The target is a nucleotidyltransferase domain-containing protein from Candidatus Desantisbacteria, and the sequence used here may be a single domain of it.

Target sequence: MKLFEEWQDRNEQGAKILKRCKAVLCDIVPNAELILYGSSARGKIDHESDIDILVLVNTLVDWNLTDTIRNAIYDISLEENVVISTIIREKSLWMSPDYCLLPLYQNINREGVMVK

The binder is a helical minibinder of 68 residues, starting as: SIKDAFERYLDELKDDPNLREQKRRAREYPDRLSDRDYLYFYDQIREYNLGLGDFEDIREDFERQFGQ

This is the structural model for those sequences.
């Protein structure tokens, strides 16, 4: 994974949005991990870029938790006028053998940015 | 806008037979979708396109939004 501080130095507005997402997520689920991936993790976020995030949690992910997290992120998307897409998974499931084989897992492990 | 970003995303996707009807309906009936609906469907289609979601769930949700 890439260091957030290095990515942030080149993406100040994007980092501001992601820190806002992280603060909201931690209010919902303490110790939630937020990982930026996709084209924004590889380059700079501009006003037309989609923001792709993975949320890893240490508790059960059911419909209610997923709905709560997504609506909180949707509020940020609407306020910032940017699409923030969200994948939410239990960390133990994400780290499982079946997920480790996915191209998405490998891409995030190589290019992802853990938001501090 | 959120709608413009969603429509751009649909244009960037591969031609997937499973998504053709959903793409067509979203463009023909824009009045049926709020900005939140666009964000919701963006997430669902993205998870499907990444191999993490089921097409049938997307189909059912679109049918609910666009009616029968």
């Amino acid at each position: 994974m890439k260091l957030f501080e290095e990515w942030q130095d080149r993406n100040e507005q994007g980092a501001k949005i992601l820190k806002r997402c992280k603060a909201v997520l931690c209010d919902i689920v303490p110790n939630a991990e937020l990982i930026l991936y996709g084209s924004s993790a590889r380059g700079k976020i501009d006003h037309e870029s989609d923001i792709d995030i993975l949320v890893l949690v240490n508790t059960l992910v059911d419909w209610n938790l997923t709905d709560t997290i997504r609506n909180a992120i949707y509020d940020i998307s609407l306020e910032e006028n940017v699409v923030i897409s969200t994948i939410i998974r239990e960390k133990s499931l994400w780290m499982s053998p079946d997920y480790c084989l996915l191209p998405l897992y490998q891409n995030i492990n190589r290019e992802g940015v853990m938001v501090k | 806008s959120i709608k413009d970003a969603f429509e751009r995303y649909l244009d960037e996707l591969k031609d997937d037979p499973n998504l053709r009807e959903q793409k067509r309906r979203a463009r023909e009936y824009p009045d049926r979708l709020s900005d939140r609906d666009y964000l919701y469907f963006y997430d669902q289609i993205r998870e499907y396109n990444l191999g993490l979601g089921d097409f049938e769930d997307i189909r059912e949700d679109f049918e609910r939004q666009f009616g029968q």

The site spans helices, strands and loops. One target helix presents Arg70, Asn71, Tyr74, Asp75 and Leu78, beside a strand running from Val83 to Arg89. The target's Glu48, Asp50 and Asp52 form an acidic patch, while its Ile87, Tyr99, Leu102 and Leu104 offer a hydrophobic one. The starting binder meets the site mainly through its third helix. All structures and outcomes here are computed predictions, and none has been tested by experiment.

Round 1 edits the starting binder at Arg27 to Glu in the second helix and Gln65 to Arg in the fourth. Neither old residue keeps contact with the target. With these edits, the binder is predicted to grip the target better. The new residues also stay off the interface, and binder Arg46 loses its hydrogen bond to target Tyr37, so the contacts do not explain the gain. Both edits carry forward into the running best.

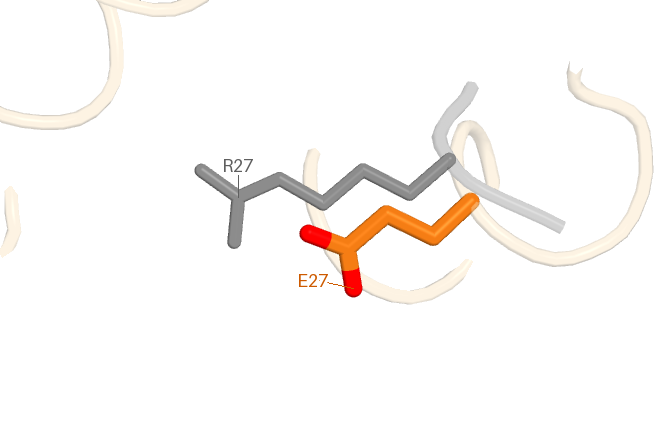
Arg27 to Glu, with the old side chain gray and the new one orange; target residues, blue in close-ups, are too distant to appear. Throughout, dashed lines are the polar contacts of just the one model drawn; the text follows the consensus of the predictions, so the two can differ.

Round 2 makes Ser1 to Asp, Ile2 to Leu, Leu50 to Arg and Leu52 to Tyr. Binder Ser1 grazes target Asn81 and Ile2 rests on target Val82 and Val83, while Leu50 covers target Leu104 and Leu52 covers target Ile87 and Tyr99. As long as this set is included, the binder is expected to fall far short of the running best. No reliable placement on the target emerges. Putting a charge and a larger ring against the hydrophobic patch is a plausible cause, though no edit is isolated.

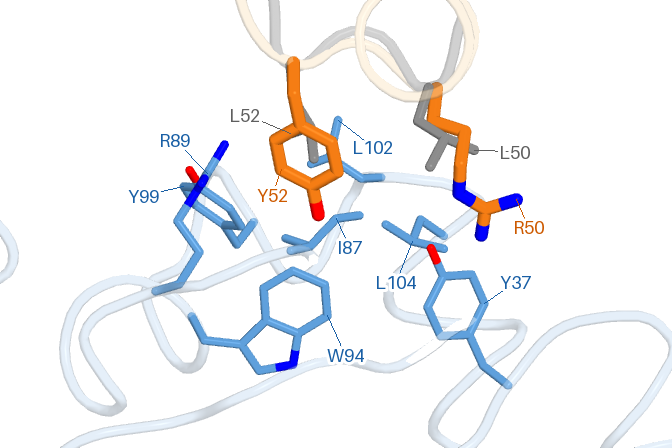
Leu52 to Tyr and Leu50 to Arg, overlaid on the earlier pose near target Ile87, Tyr99 and Leu104.

Round 3 pairs Arg36 to His with Leu52 to Asp. Binder Arg36, in the third helix, hydrogen-bonds to target Asn71, lies against Tyr74 and forms a salt bridge with Asp75. Binder Leu52 reaches the hydrophobic patch from the following loop. Basically, the pair pushes predicted binding sharply downward. The bound arrangement becomes uncertain. Histidine is probably too short and too weakly charged to replace arginine, and aspartate is costly to bury against nonpolar groups.

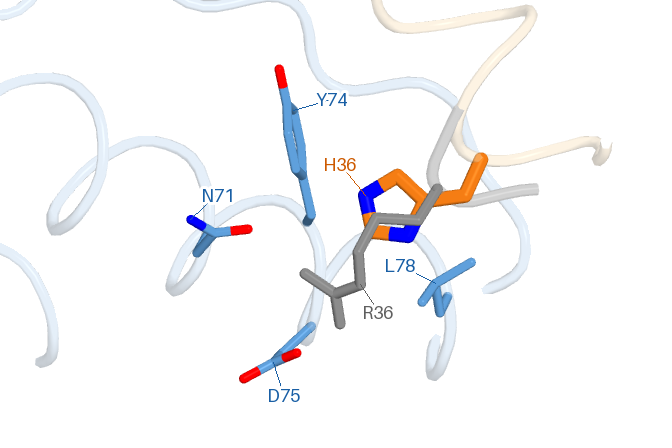
Arg36 to His, overlaid on the earlier pose near target Asn71, Tyr74, Asp75 and Leu78.

Round 4 edits the third helix: Arg36 to Tyr, Leu39 to Ala, Tyr40 to Asn and Glu47 to His. Binder Arg36 holds the target helix, Leu39 nestles among target Tyr74, Ser77, Leu78 and Val83, Tyr40 brushes target Tyr74, and Glu47 forms salt bridges with target Arg70 and Arg89. As a variant of the running best, this is predicted to be a much weaker binder. Its contacts cannot be assigned, but it likely gives up both charge pairing and hydrophobic packing.

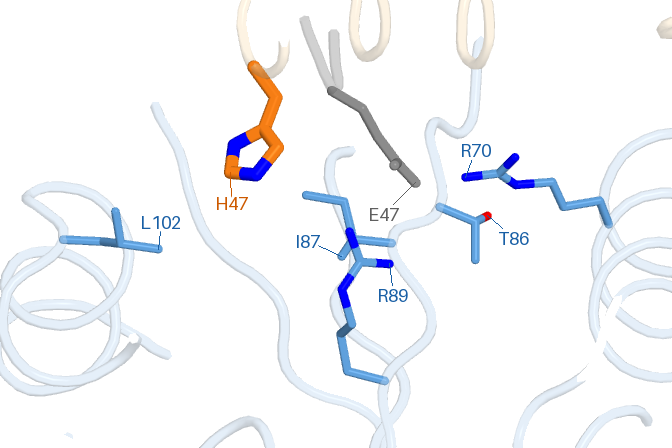
Glu47 to His, overlaid on the earlier pose near target Arg70, Ile87 and Arg89.

Round 5 concerns binder Arg8 and Arg46, which form salt bridges with target Glu48 and Asp52 respectively. A change is made to the binder: Arg8 to Leu and Arg46 to Ala. The predicted outcome for binding is a steep decline. The binder finds no well-defined position, plausibly because both positive partners for the acidic patch go at once.

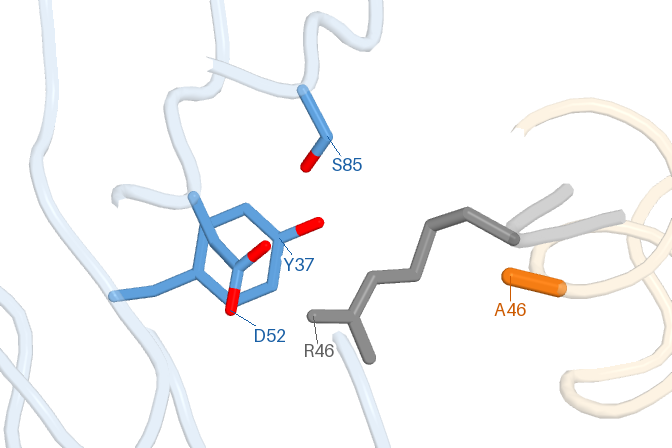
Arg46 to Ala, overlaid on the earlier pose near target Tyr37, Asp52 and Ser85.

Round 6 tries Ala5 to Ser and Asp43 to Phe. Binder Ala5 just reaches target Asp50 and Val83. Binder Asp43 forms a salt bridge with target Arg70 and hydrogen-bonds to target Tyr74 and the Thr86 backbone. Once this variant is considered, binding is expected to decrease greatly relative to the running best. No dependable interface forms. Phe43 is the likelier culprit, since a bulky nonpolar ring can replace none of those polar bonds.

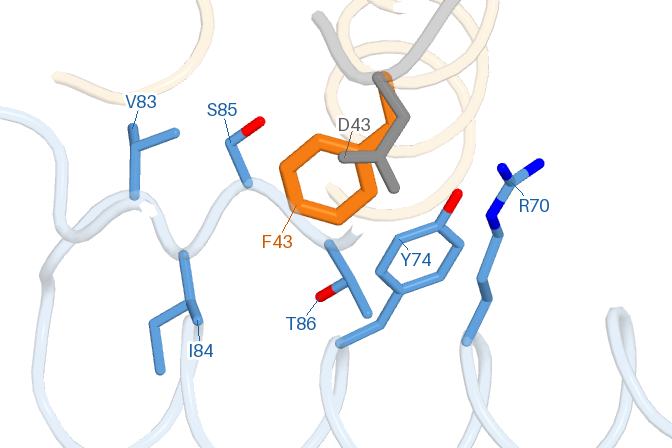
Asp43 to Phe, with target Arg70, Tyr74, Ser85 and Thr86.

Round 7 combines Arg36 to His with Leu52 to Val, replacing the binder's contacts with target Asn71, Tyr74 and Asp75 and with target Ile87 and Tyr99. With these edits, the modelled binder grips the target far worse. Its placement is unresolved. Keeping position 52 nonpolar is not enough alongside His36, which may implicate the histidine, although valine could also be too short.

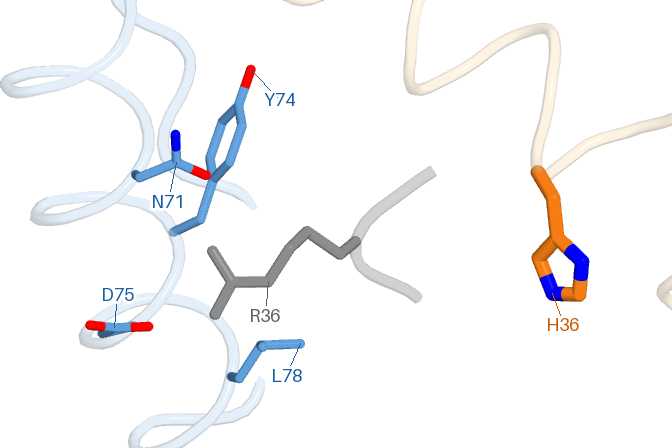
Arg36 to His, set on the earlier pose beside target Asn71, Tyr74 and Asp75.

Round 8 makes Arg36 to Pro and Asp43 to Ile. Among their other contacts, these binder residues pair with target Asp75 and Arg70 respectively. As long as both edits are included, the binder is predicted to underperform the running best by a wide margin. The complex is too uncertain to inspect. Neither salt bridge can survive, and proline, lacking a backbone NH, may also disturb the third helix.

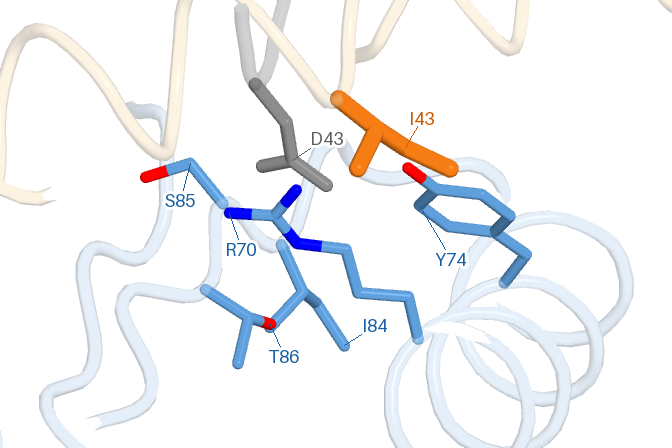
Asp43 to Ile, overlaid on the earlier pose near target Arg70, Tyr74 and Thr86.

Round 9 pairs Ala5 to Ser with Leu33 to Ile. Binder Ala5, in the first helix, lightly touches target Asp50 and Val83, while Leu33 sits in a loop with no lasting target contact. Basically, the pair pushes predicted binding upward. Ser5 now rests against target Val83, and Ile33 stays off the interface. A small polar side chain may suit this edge of the acidic patch, though the loop edit could contribute too. The result also points to Phe43 as the problem in round 6. Both edits join the running best.

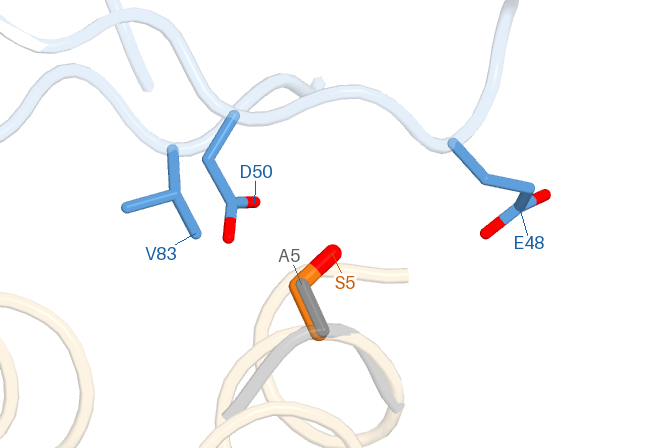
Ala5 to Ser, with target Glu48, Asp50 and Val83.

Round 10 tries Tyr42 to Leu and Arg46 to Lys, a turn apart on the third helix. Binder Tyr42 hydrogen-bonds to target Asp50 and lies over target Val83 and Ser85, and Arg46 pairs with target Asp52. As a variant of the running best, this is a far weaker binder in the prediction. It has no trustworthy docked position. Lysine keeps the charge, so losing tyrosine's hydroxyl and broad ring seems the likelier cost in this sequence.

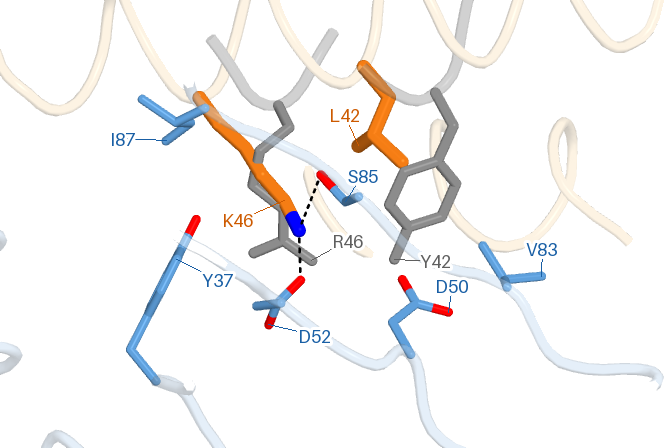
Arg46 to Lys and Tyr42 to Leu, with target Asp50, Asp52, Val83 and Ser85.

Round 11 concerns binder Arg46, paired with target Asp52, and binder Leu50, resting on target Leu104. A change is made to the binder: Arg46 to Lys and Leu50 to His. The predicted outcome for binding is essentially no change. Lys46 bridges both target Asp50 and Asp52, His50 keeps the Leu104 contact, and binder Glu47 settles against target Ile87. Meanwhile binder Arg8 loses its salt bridge to target Glu48, and Ile2 leaves target Asn81. The gains and losses may cancel. The running best stays as it is.

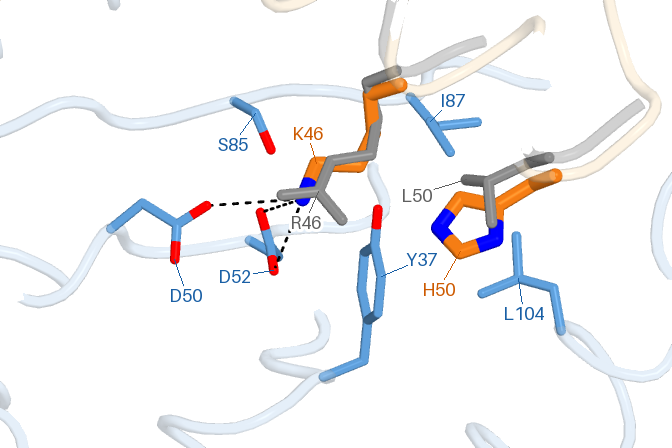
Arg46 to Lys and Leu50 to His, with target Asp50, Asp52, Ser85 and Leu104.

Round 12 makes Arg36 to Leu and Glu47 to Ser. Binder Arg36 engages target Asn71, Tyr74 and Asp75, and Glu47 pairs with target Arg70 and Arg89. Once this variant is considered, binding is expected to drop far below that of the running best. No clear binding mode remains, probably because neutral side chains leave the target's charges unmatched in two places.

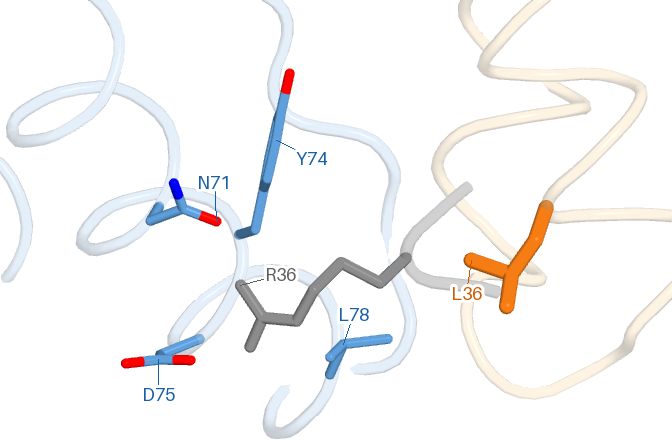
Arg36 to Leu, overlaid on the earlier pose near target Asn71, Tyr74 and Asp75.

Round 13 combines Leu13 to Asn, Tyr42 to Leu, Arg46 to Lys and Leu50 to His. Binder Leu13, in the first helix, has no stable target contact. Tyr42 meets target Asp50, Val83 and Ser85, Arg46 meets target Asp52, and Leu50 meets target Leu104. With these edits, the binder is predicted to grip the target better.

Lys46 bridges target Asp50 and Asp52 and hydrogen-bonds to Ser85, His50 stays on target Leu104, and Leu42 only skims the tyrosine's former partners. Binder Glu47 and Leu52 gain packing with target Ile87 and Leu102 respectively, while Ile2 leaves target Asn81 and Val82. Asn13 remains off the interface. The pair from round 10 is thus tolerated alongside Asn13 and His50, perhaps because the binder seats a little differently, but no single edit can take the credit. All four carry forward.

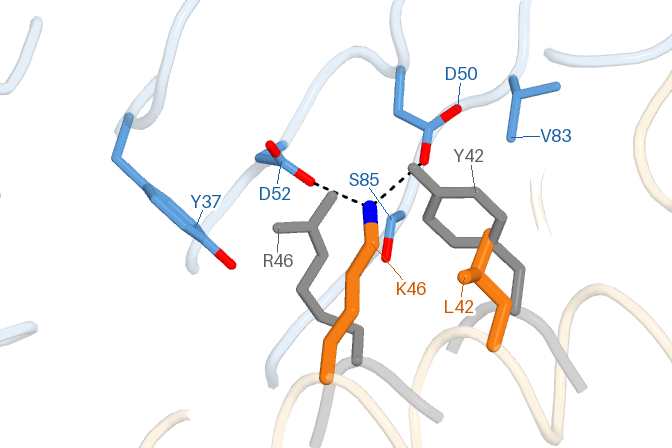
Arg46 to Lys and Tyr42 to Leu, with target Tyr37, Asp50, Asp52, Val83 and Ser85.

Round 14 makes Ser5 to Ala, Lys23 to Tyr, Leu42 to Arg and His50 to Leu. Binder Ser5 by now hydrogen-bonds to target Asp50 as well as touching Val83. Lys23 is off the interface, Leu42 skims target Asp50, Val83 and Ser85, and His50 lies on target Leu104. As long as this set is included, the binder is expected to trail the running best badly. Its position on the target is indeterminate. Losing the serine's hydrogen bond or crowding an arginine next to binder Lys46 could be responsible, but the edits cannot be separated.

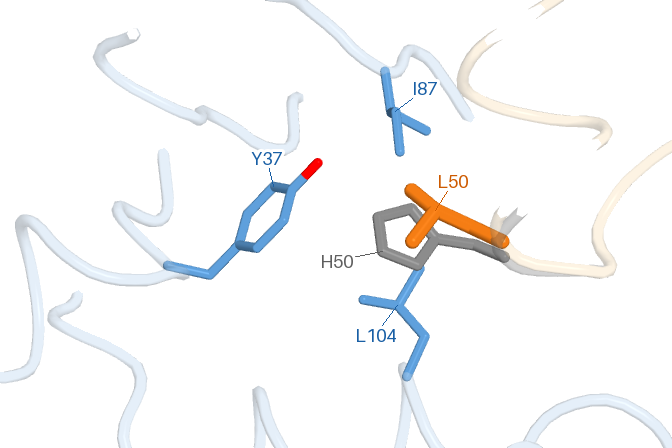
His50 to Leu, with target Tyr37, Ile87 and Leu104.

Round 15 tries Lys3 to Glu in the binder's first helix and Phe55 to Tyr in its fourth. Neither old residue consistently touches the target. Basically, the pair pushes computed binding steeply downward. No convincing complex results, and the contacts offer no explanation. An effect on the binder's own fold or overall charge is possible.

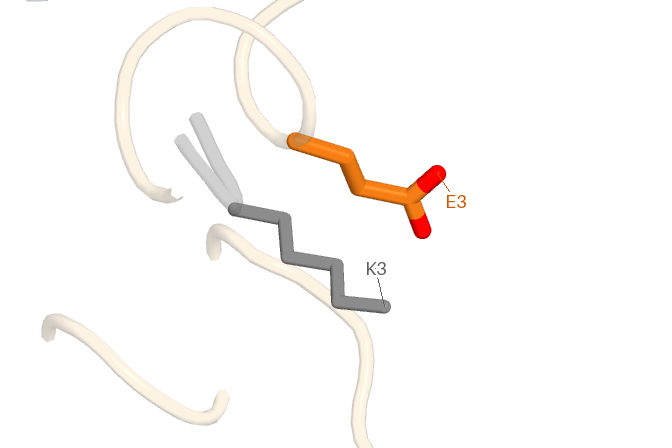
Lys3 to Glu, overlaid on the earlier pose, with no target residue near enough to draw.

Round 16 makes Ser1 to Asn, Arg8 to Met, Leu39 to Trp and Leu42 to Asp. Binder Ser1 grazes target Val83, Arg8 hydrogen-bonds to the backbone of target Glu48, Leu39 presses on target Tyr74, and Leu42 lies near target Asp50, Val83 and Ser85. As a variant of the running best, this is predicted to bind much more weakly. It cannot be placed with confidence. Tryptophan may be too large for the space, and Asp42 would likely repel target Asp50.

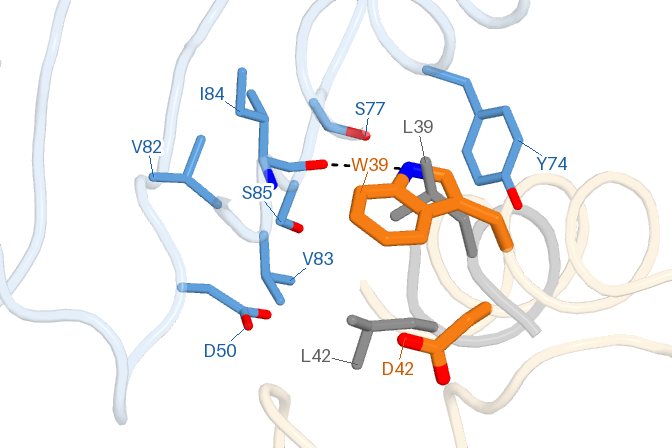
Leu39 to Trp and Leu42 to Asp, with target Asp50, Tyr74, Val83 and Ser85.

Round 17 concerns binder Ile2, on target Tyr74; Asp43, bonded to target Arg70, Ser85 and Thr86; Lys46, bonded to target Asp50, Asp52 and Ser85; and Leu52, on target Ile87, Tyr99 and Leu102. A change is made to the binder: Ile2 to Leu, Asp43 to Gln, Lys46 to Arg and Leu52 to Tyr. The predicted outcome for binding is a large decline. The interface is no longer well defined. Earlier running bests accommodate Arg46, so suspicion falls more on the lost charge at 43 and the added bulk at 52.

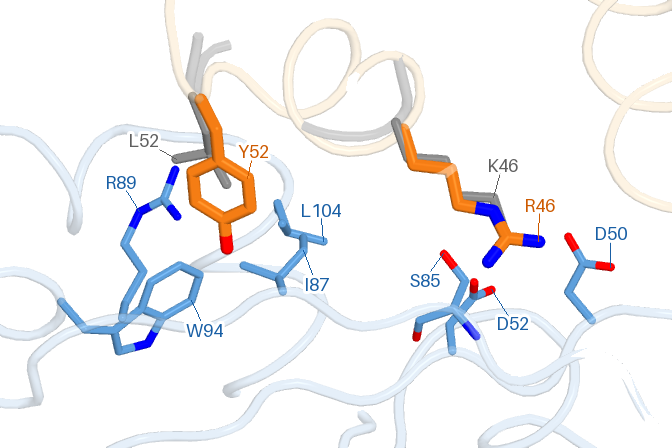
Leu52 to Tyr and Lys46 to Arg, overlaid on the earlier pose near target Asp50, Asp52, Ile87 and Arg89.

The overall best is the design from round 13, predicted to bind far better than the start. It carries Arg27 to Glu and Gln65 to Arg from round 1, Ala5 to Ser and Leu33 to Ile from round 9, and Leu13 to Asn, Tyr42 to Leu, Arg46 to Lys and Leu50 to His.

Final sequence: SIKDSFERYLDENKDDPNLREQKRRAEEYPDRISDRDYLYFLDQIKEYNHGLGDFEDIREDFERRFGQ

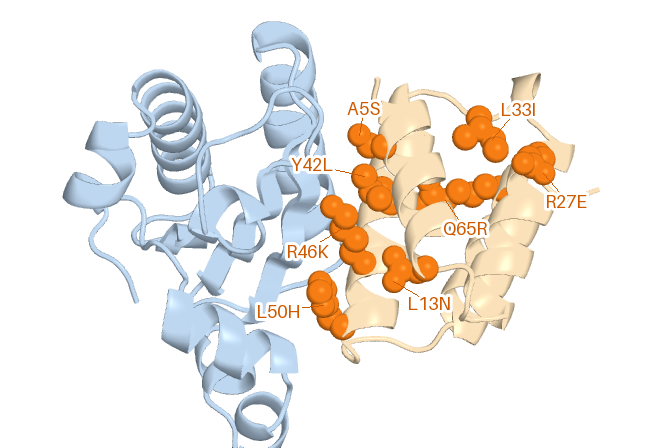
The whole final complex, with the target pale blue, the binder pale orange and the side chains that differ from the start as orange spheres.

Against this target, the predictions favor a binder whose third helix matches the site's charges in order. That means arginine at binder position 36 for target Asn71 and Tyr74, aspartate at 43 for target Arg70, Ser85 and the Thr86 backbone, lysine or arginine at 46 for the acidic patch, and glutamate at 47 for target Arg70 and Arg89. They also favor leucine at 39 against target Tyr74 and at 52 against the hydrophobic patch. The binder's first helix adds support through a nonpolar Ile2, a small polar Ser5 near target Asp50, and Arg8 near target Glu48. Binder position 42 takes tyrosine or leucine, and 50 takes leucine or histidine, depending on the surrounding sequence.

The predictions disfavor variants that neutralize the charged anchors, resize the leucines at 39 and 52, put charge on the hydrophobic patch or place an acid beside target Asp50. Every round changes several residues, so these preferences are inferences from combinations. Positions away from the interface also deserve care, since edits there move predicted binding in both directions.